# Mutating a nanobody against a bacterial heme-binding protein

This nanobody covers a helical surface on a heme-binding protein from Alphaproteobacteria. Two stretches of the target, one near each end of the chain, form a patch where small alanines sit among charged and polar side chains.

Target sequence: MKSLTRQIIAPGTALEIVQTALADARGQGLEVAVAVTDPFGVLAAFGKTDGALASVGTFAQDKAYTAGLQGKSTKAFGERMASSPSLTMGLASRERFLVWGGGVSIWEGDACIGGLGVSGAQDHEDIAIAEAAIRAVGLEPR

Starting nanobody: QVQLVETGGGLVQPGGSLRLSCTASGFTGNINLMTWYRQAPGKQRELVAVIIADINKENYTDSVRGRFTISRDNTKNMVYLQMNSLKPEDTAVYYCNVFSSSSWGQGTQVTVSS

Predicted starting complex, target first:
């Protein structure tokens, strides 16, 4: 075959994930931005809590971009990039890739269909919000 | 810290019904994300149902869709799970959760046996 089929997250599902993550954060009194991309890093949905700083919006988008393209969490990607000096130095020259917690890949079965980024709280809170939102729509976080 | 109390479990025959309740306290803000999980003996905890209040949306795992209904009482910070047409495979300890909290209650046992 000369072509491939790739599953991408439906825009409606991306919106539900963002809305779920924002509802979760508001209920906890946390200020966050939330973004979902498809597996090509194209933004599918975005939102913020009222008090989220502007900087966390770009961080959330870059976390979603990173996780969606890599098919793994930004934490796991960062661990891989820290494993040798050549990877660490190589990462420093790449735009948009982020390596701290809060980016999570979105899976349906064996297919990565996008990435979710949450930014604005502590890393463990961002990760928990991201994973819960993905599970809430019946998908698997990785 | 979030505190969760599940009630309403019991022993029922196949085809029977139960209504589980969850009272949540120990937090600030409104409950906008509510879930029910269950854990059968020897299995991992699994999602059963979720409600996202801000968008008035409910989702269910396939094995309970059409039989279970999640709901909430906005005035009482309570979450419910109406379980109809119960089957032996629904036997488990049922847990609620609110937000993405790491705190869990004791759960409530549901046993479906003939």
């Amino acid at each position: 075959m000369k072509s491939l089929t790739r599953q991408i997250i439906a825009p409606g599902t991306a919106l539900e994930i963002v809305q779920t993550a924002l509802a979760d954060a508001r209920g906890q009194g946390l200020e966050v931005a939330v973004a979902v991309t498809d597996p090509f890093g194209v933004l599918a949905a975005f939102g913020k809590t009222d008090g989220a700083l502007a900087s966390v919006g770009t961080f959330a988008q870059d976390k979603a971009y990173t996780a969606g393209l890599q098919g793994k969490s930004t934490k796991a990607f960062g661990e891989r990039m820290a494993s040798s000096p050549s990877l660490t130095m190589g990462l420093a020259s790449r735009e948009r890739f982020l390596v701290w917690g809060g980016g999570v890949s979105i899976w349906e079965g064996d297919a990565c269909i996008g990435g979710l980024g949450v930014s604005g709280a502590q890393d463990h809170e961002d990760i928990a919000i991201a994973e819960a939102a993905i599970r809430a729509v019946g998908l698997e976080p990785r | 810290q979030v505190q969760l109390v599940e009630t309403g479990g019991g022993l029922v025959q196949p085809g029977g019904s139960l209504r589980l309740s969850c009272t949540a306290s120990g937090f600030t803000g409104n409950i906008n994300l509510m879930t029910w999980y269950r854990q059968a003996p020897g299995k991992q905890r699994e999602l059963v149902a979720v409600i996202i209040a801000d968008i008035n949306k409910e989702n269910y795992t396939d094995s309970v869709r059409g039989r279970f209904t999640i709901s909430r009482d906005n005035t009482k910070n309570m979450v419910y799970l109406q379980m109809n047409s119960l089957k032996p495979e629904d036997t488990a300890v049922y847990y609620c959760n609110v937000f993405s909290s790491s705190s869990w209650g004791q759960g409530t046992q549901v046993t479906v046996s003939s």

Numbering is sequential along each chain and follows no antibody scheme. All structures and effects on binding are computed estimates, and none has been tested experimentally.

In the starting model, the binder's CDR1 rests N32 on target A23, and L33 on target T20 and D24. In CDR2, V50, I52 and I55 lie against target A136, T20 and Q19 respectively, while D54 and K57 form salt bridges with target R26 and E16. CDR3 brings F99 and S100 to the area around target D24, G27, Q28 and A128. Each candidate is made from the best design so far, which I call the baseline, and compared with it.

## 1. T to K at position 28

With T changed to K at position 28, predicted binding appears essentially unaffected. This CDR1 threonine only grazes target G27, and lysine finds no lasting partner, so there is probably little to lose or gain. The baseline keeps T28.

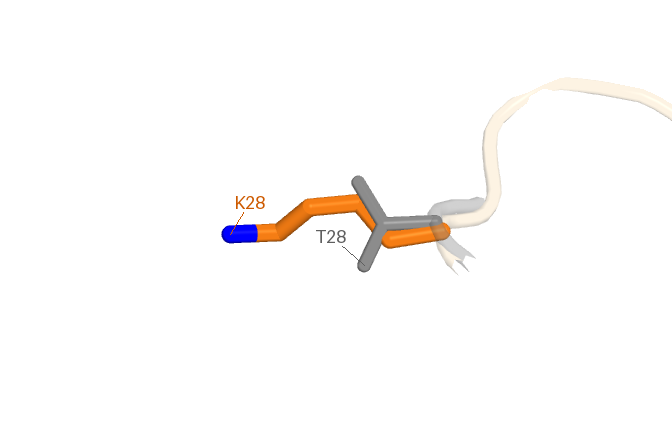
T to K at position 28, with the old binder overlaid on the new pose, the old side chain gray, the new one orange, and no target residue (blue in close-ups) near enough to draw. In every panel, a dashed line is a polar contact in that particular model; the description keeps to bonds found in a majority of the models.

## 2. S to N at position 100

The candidate with S to N at position 100 is predicted to perform far worse than the baseline. In CDR3, S100 hydrogen bonds to target D24 and Q28, adds a bond from its own backbone to D24, and sits against target A128. With asparagine, the binder cannot be placed reliably. The longer amide may not fit where the small hydroxyl does, and S100 stays.

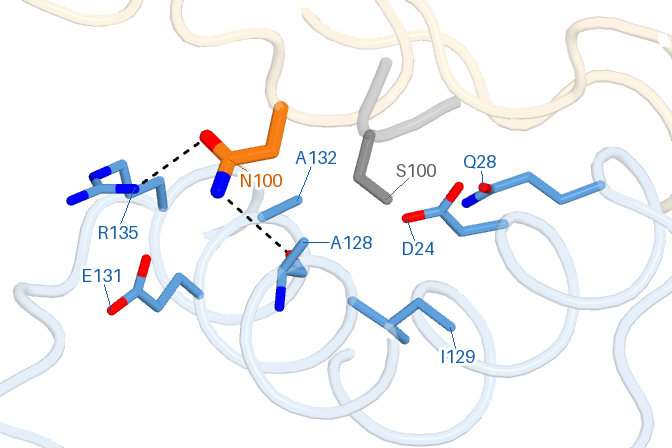
S to N at position 100, with target residues including D24, Q28 and A128.

## 3. N to Q at position 59

With N mutated to Q at position 59, the binder's modeled hold on the target is much weaker. N59 in CDR2 only brushes target E16 and A136, yet glutamine leaves the binding geometry uncertain. Such light contacts don't explain why one extra methylene costs so much. The mutation is dropped.

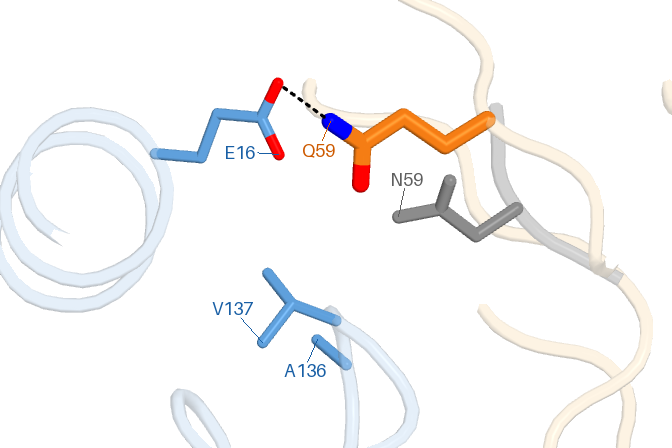
N to Q at position 59, with target E16, A136 and V137.

## 4. S to G at position 100

With S to G at position 100 in place, the binder is predicted to fall far short of the baseline. Glycine removes the hydroxyl that bonds to target D24 and Q28, and no dependable model of the complex emerges. Losing those bonds, perhaps along with a floppier loop, is a plausible cause. Serine is retained.

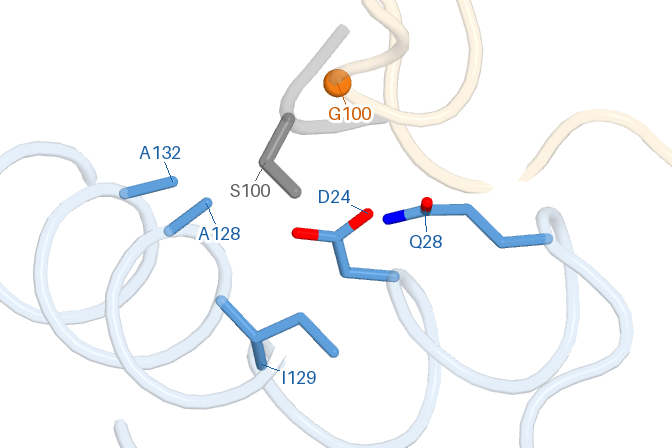
S to G at position 100, with target D24, Q28, A128, I129 and A132.

## 5. V to R at position 50

The predicted effect of V to R at position 50 is that binding gets weaker. Both side chains lie against target A136, so the contacts alone don't account for the loss. My guess is that a compact hydrophobic group suits alanine's methyl better than a long, charged one does. V50 remains.

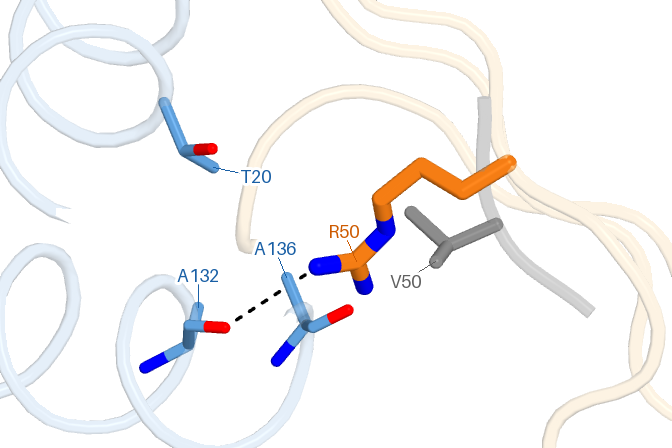
V to R at position 50, with target T20, A132 and A136.

## 6. K to Y at position 57

If K were changed to Y at position 57, binding would be expected to suffer severely. Lysine forms a salt bridge with target E16, which a neutral aromatic ring cannot reproduce. The candidate has no convincing bound arrangement, suggesting that the charge pair helps position CDR2. The baseline keeps K57.

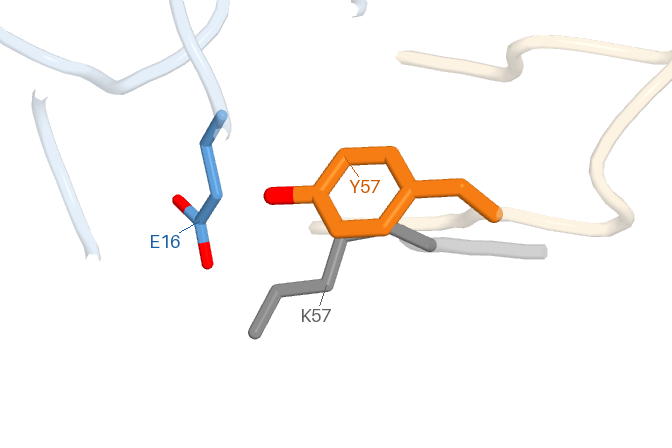
K to Y at position 57, with target E16.

## 7. S to V at position 100

In the presence of S to V at position 100, computed binding is greatly diminished. Valine's branched hydrocarbon side chain cannot take over serine's hydrogen bonds to target D24 and Q28, and the binder's placement becomes unreliable. Covering those polar groups without offering a partner would likely be costly. The candidate is set aside.

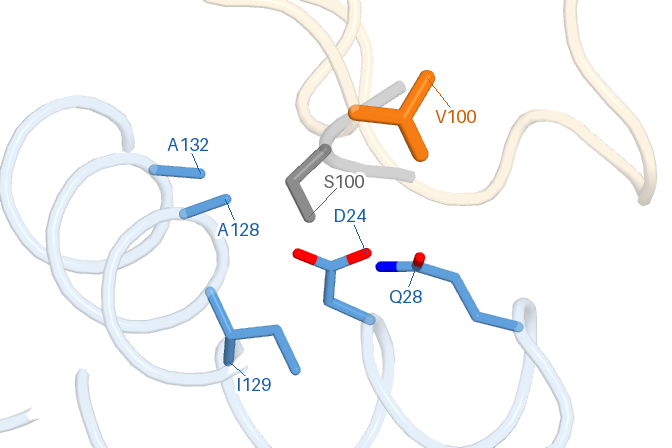
S to V at position 100, with target D24, Q28, A128, I129 and A132.

## 8. F to H at position 99

Against the target, the candidate with F to H at position 99 is predicted to perform better than the baseline. Phenylalanine lies over target G27 and Q28. Histidine keeps both contacts and also reaches target D24, while its backbone gains a hydrogen bond to Q28.

Since that bond comes from the main chain, the benefit may be partly indirect: a smaller, more polar ring could let CDR3 settle more snugly on the helix. This candidate becomes the baseline.

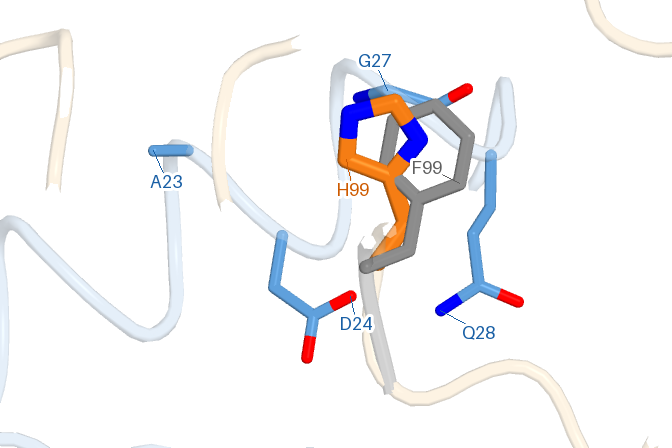
F to H at position 99, with target A23, D24, G27 and Q28.

## 9. N to T at position 32

In the candidate with N to T at position 32, the predicted hold on the target is about the same. In the current baseline, N32 rests on target A23 and hydrogen bonds to its backbone. Threonine does both jobs too, so either small polar side chain seems adequate. N32 is kept.

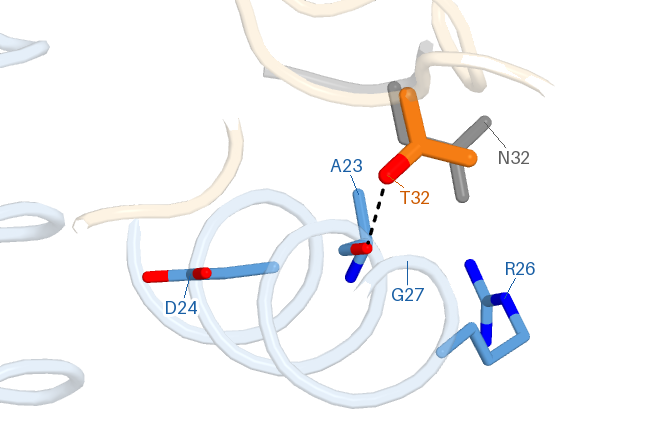
N to T at position 32, with target A23, D24, R26 and G27.

## 10. H to Y at position 99

With H to Y at position 99 in place, the binder is expected to underperform the baseline by a wide margin. Histidine contacts target D24, G27 and Q28, whereas tyrosine yields no trustworthy placement. Tyrosine is longer than either histidine or phenylalanine, so it may overfill the space despite its polar tip. H99 carries forward.

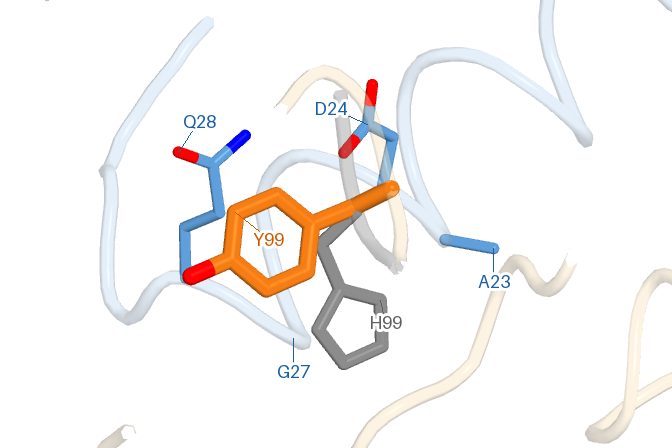
H to Y at position 99, with target A23, D24, G27 and Q28.

## 11. S to T at position 100

The expected effect of S to T at position 100 is that binding gets much weaker. Threonine keeps a hydrogen bond to target D24 and the contact with A128, and also touches target A132. However, the bond to target Q28 disappears, as does the one from the binder's backbone to D24. The added methyl probably shifts the residue, and the extra packing does not seem to compensate. S100 stays.

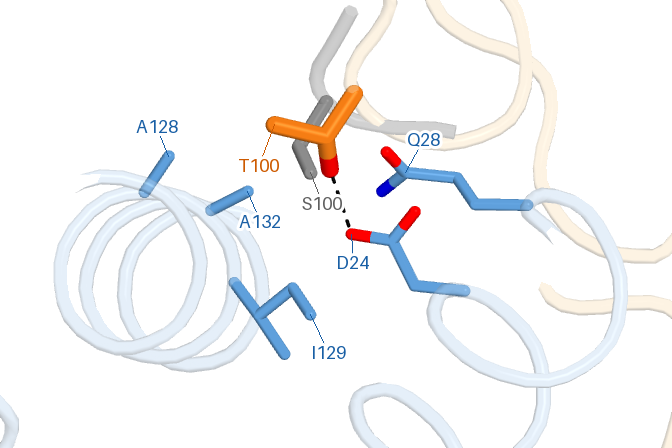
S to T at position 100, with target D24, Q28, A128, I129 and A132.

## 12. V to P at position 50

Changing V to P at position 50 is predicted to compromise binding. Proline still meets target A136, as valine does, so the contacts offer no clear explanation. It does restrict the backbone and remove an amide hydrogen, which could disturb the strand at the base of CDR2. The baseline retains valine.

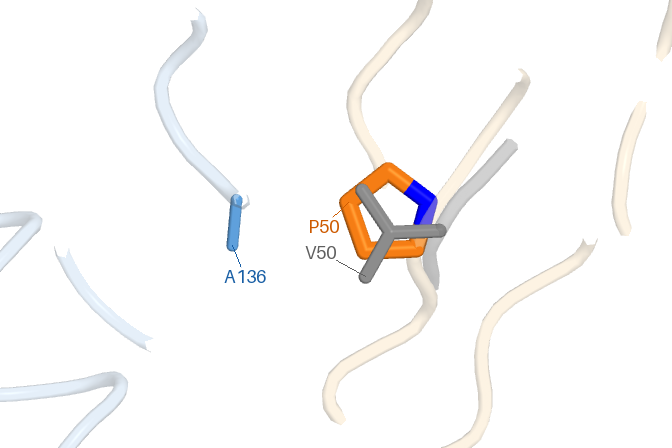
V to P at position 50, with target A136.

## 13. T to D at position 28

In the presence of T to D at position 28, modeled binding appears largely unaffected. Aspartate skims target G27 just as threonine does. Together with the lysine candidate, this suggests a peripheral position where neither charge matters much. The mutation is not carried forward.

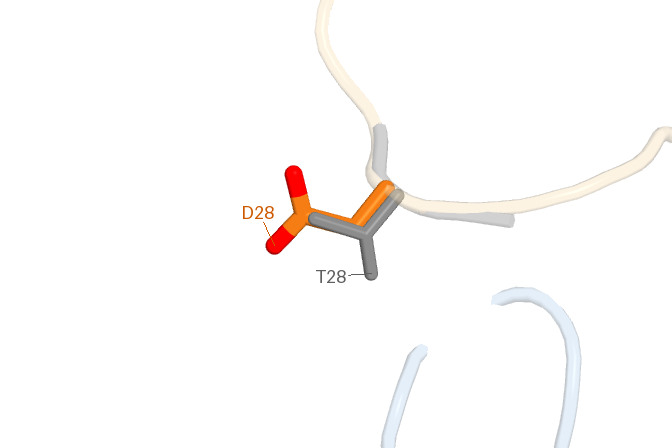
T to D at position 28, with no target residue near enough to draw.

## 14. S to V at position 100, alongside H99

Made on the baseline containing H99, the candidate with S to V at position 100 is predicted to perform far worse. Valine again removes the hydroxyl serving target D24 and Q28, and again the bound orientation is uncertain. The neighboring histidine apparently cannot cover for that loss, so serine stays.

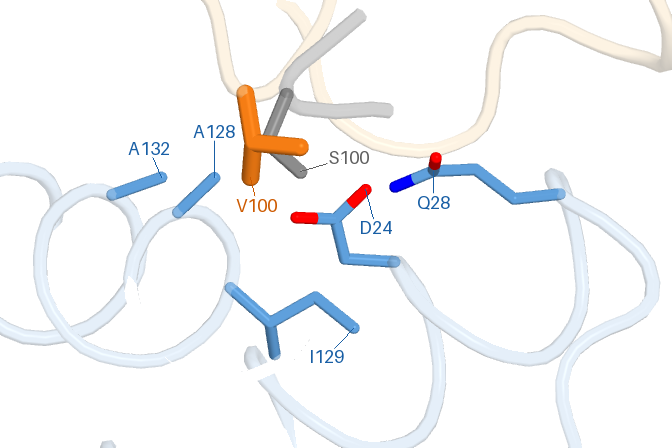
S to V at position 100, with target D24, Q28, A128, I129 and A132.

## 15. D to E at position 54

In the candidate with D to E at position 54, the binder's predicted hold on the target is stronger. Both acids rest against target A23 and form a salt bridge with target R26, so no new contact explains the gain. Glutamate's extra methylene may let the same charge pair form with less strain. The mutation joins the baseline.

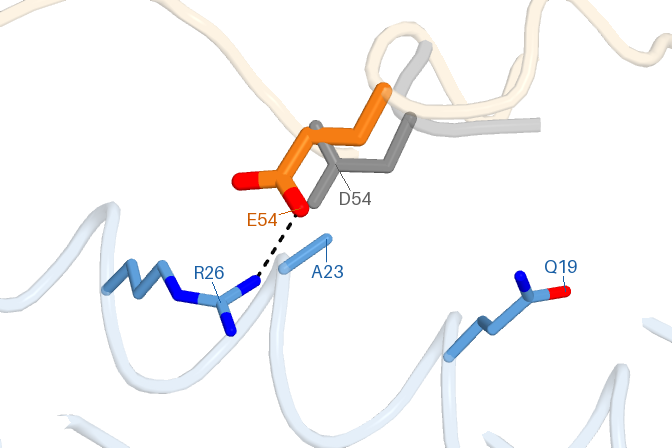
D to E at position 54, with target Q19, A23 and R26.

## The resulting design

The best design overall combines F to H at position 99 with D to E at position 54. It is predicted to bind far better than the starting nanobody, although confidence in its modeled interface is only moderate.

Final sequence: QVQLVETGGGLVQPGGSLRLSCTASGFTGNINLMTWYRQAPGKQRELVAVIIAEINKENYTDSVRGRFTISRDNTKNMVYLQMNSLKPEDTAVYYCNVHSSSSWGQGTQVTVSS

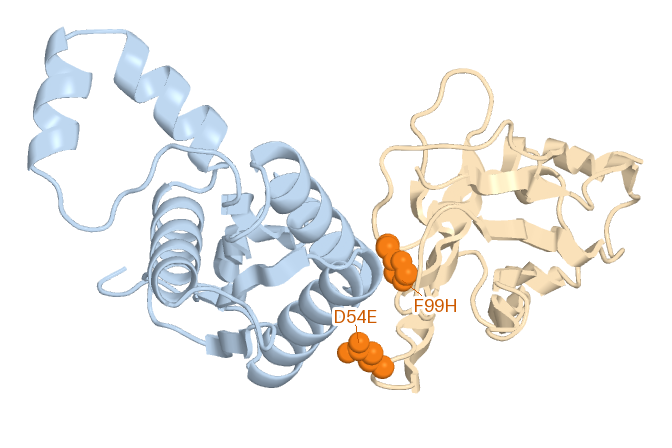
The whole final complex, with the target pale blue, the binder pale orange, and the changed side chains, E54 and H99, as orange spheres.

## What this target wants from a binder

The predictions favor a closely fitted, polar CDR3. At binder position 100, that means serine bonding to target D24 and Q28, since asparagine, glycine, valine and even threonine all fare far worse. At position 99, histidine is preferred to the larger aromatic rings. In the final model it lies over target G27 and Q28 and hydrogen bonds with both.

In CDR2, the predictions favor complementary charges, with glutamate at 54 facing target R26 and lysine at 57 facing target E16. They also favor compact valine at 50 over arginine or proline, and asparagine at 59 over glutamine. In the final model, N59 hydrogen bonds to target E16 and the backbone of target A136. Binder L33, I52, I55 and framework L47, which meets target R135, supply further packing, though no candidate varies them.

There is more freedom in CDR1, where position 28 tolerates either charge and position 32 accepts asparagine or threonine. The models argue against removing the positive charge at 57, enlarging the ring at 99, or trading the hydrogen bonds at 100 for extra bulk.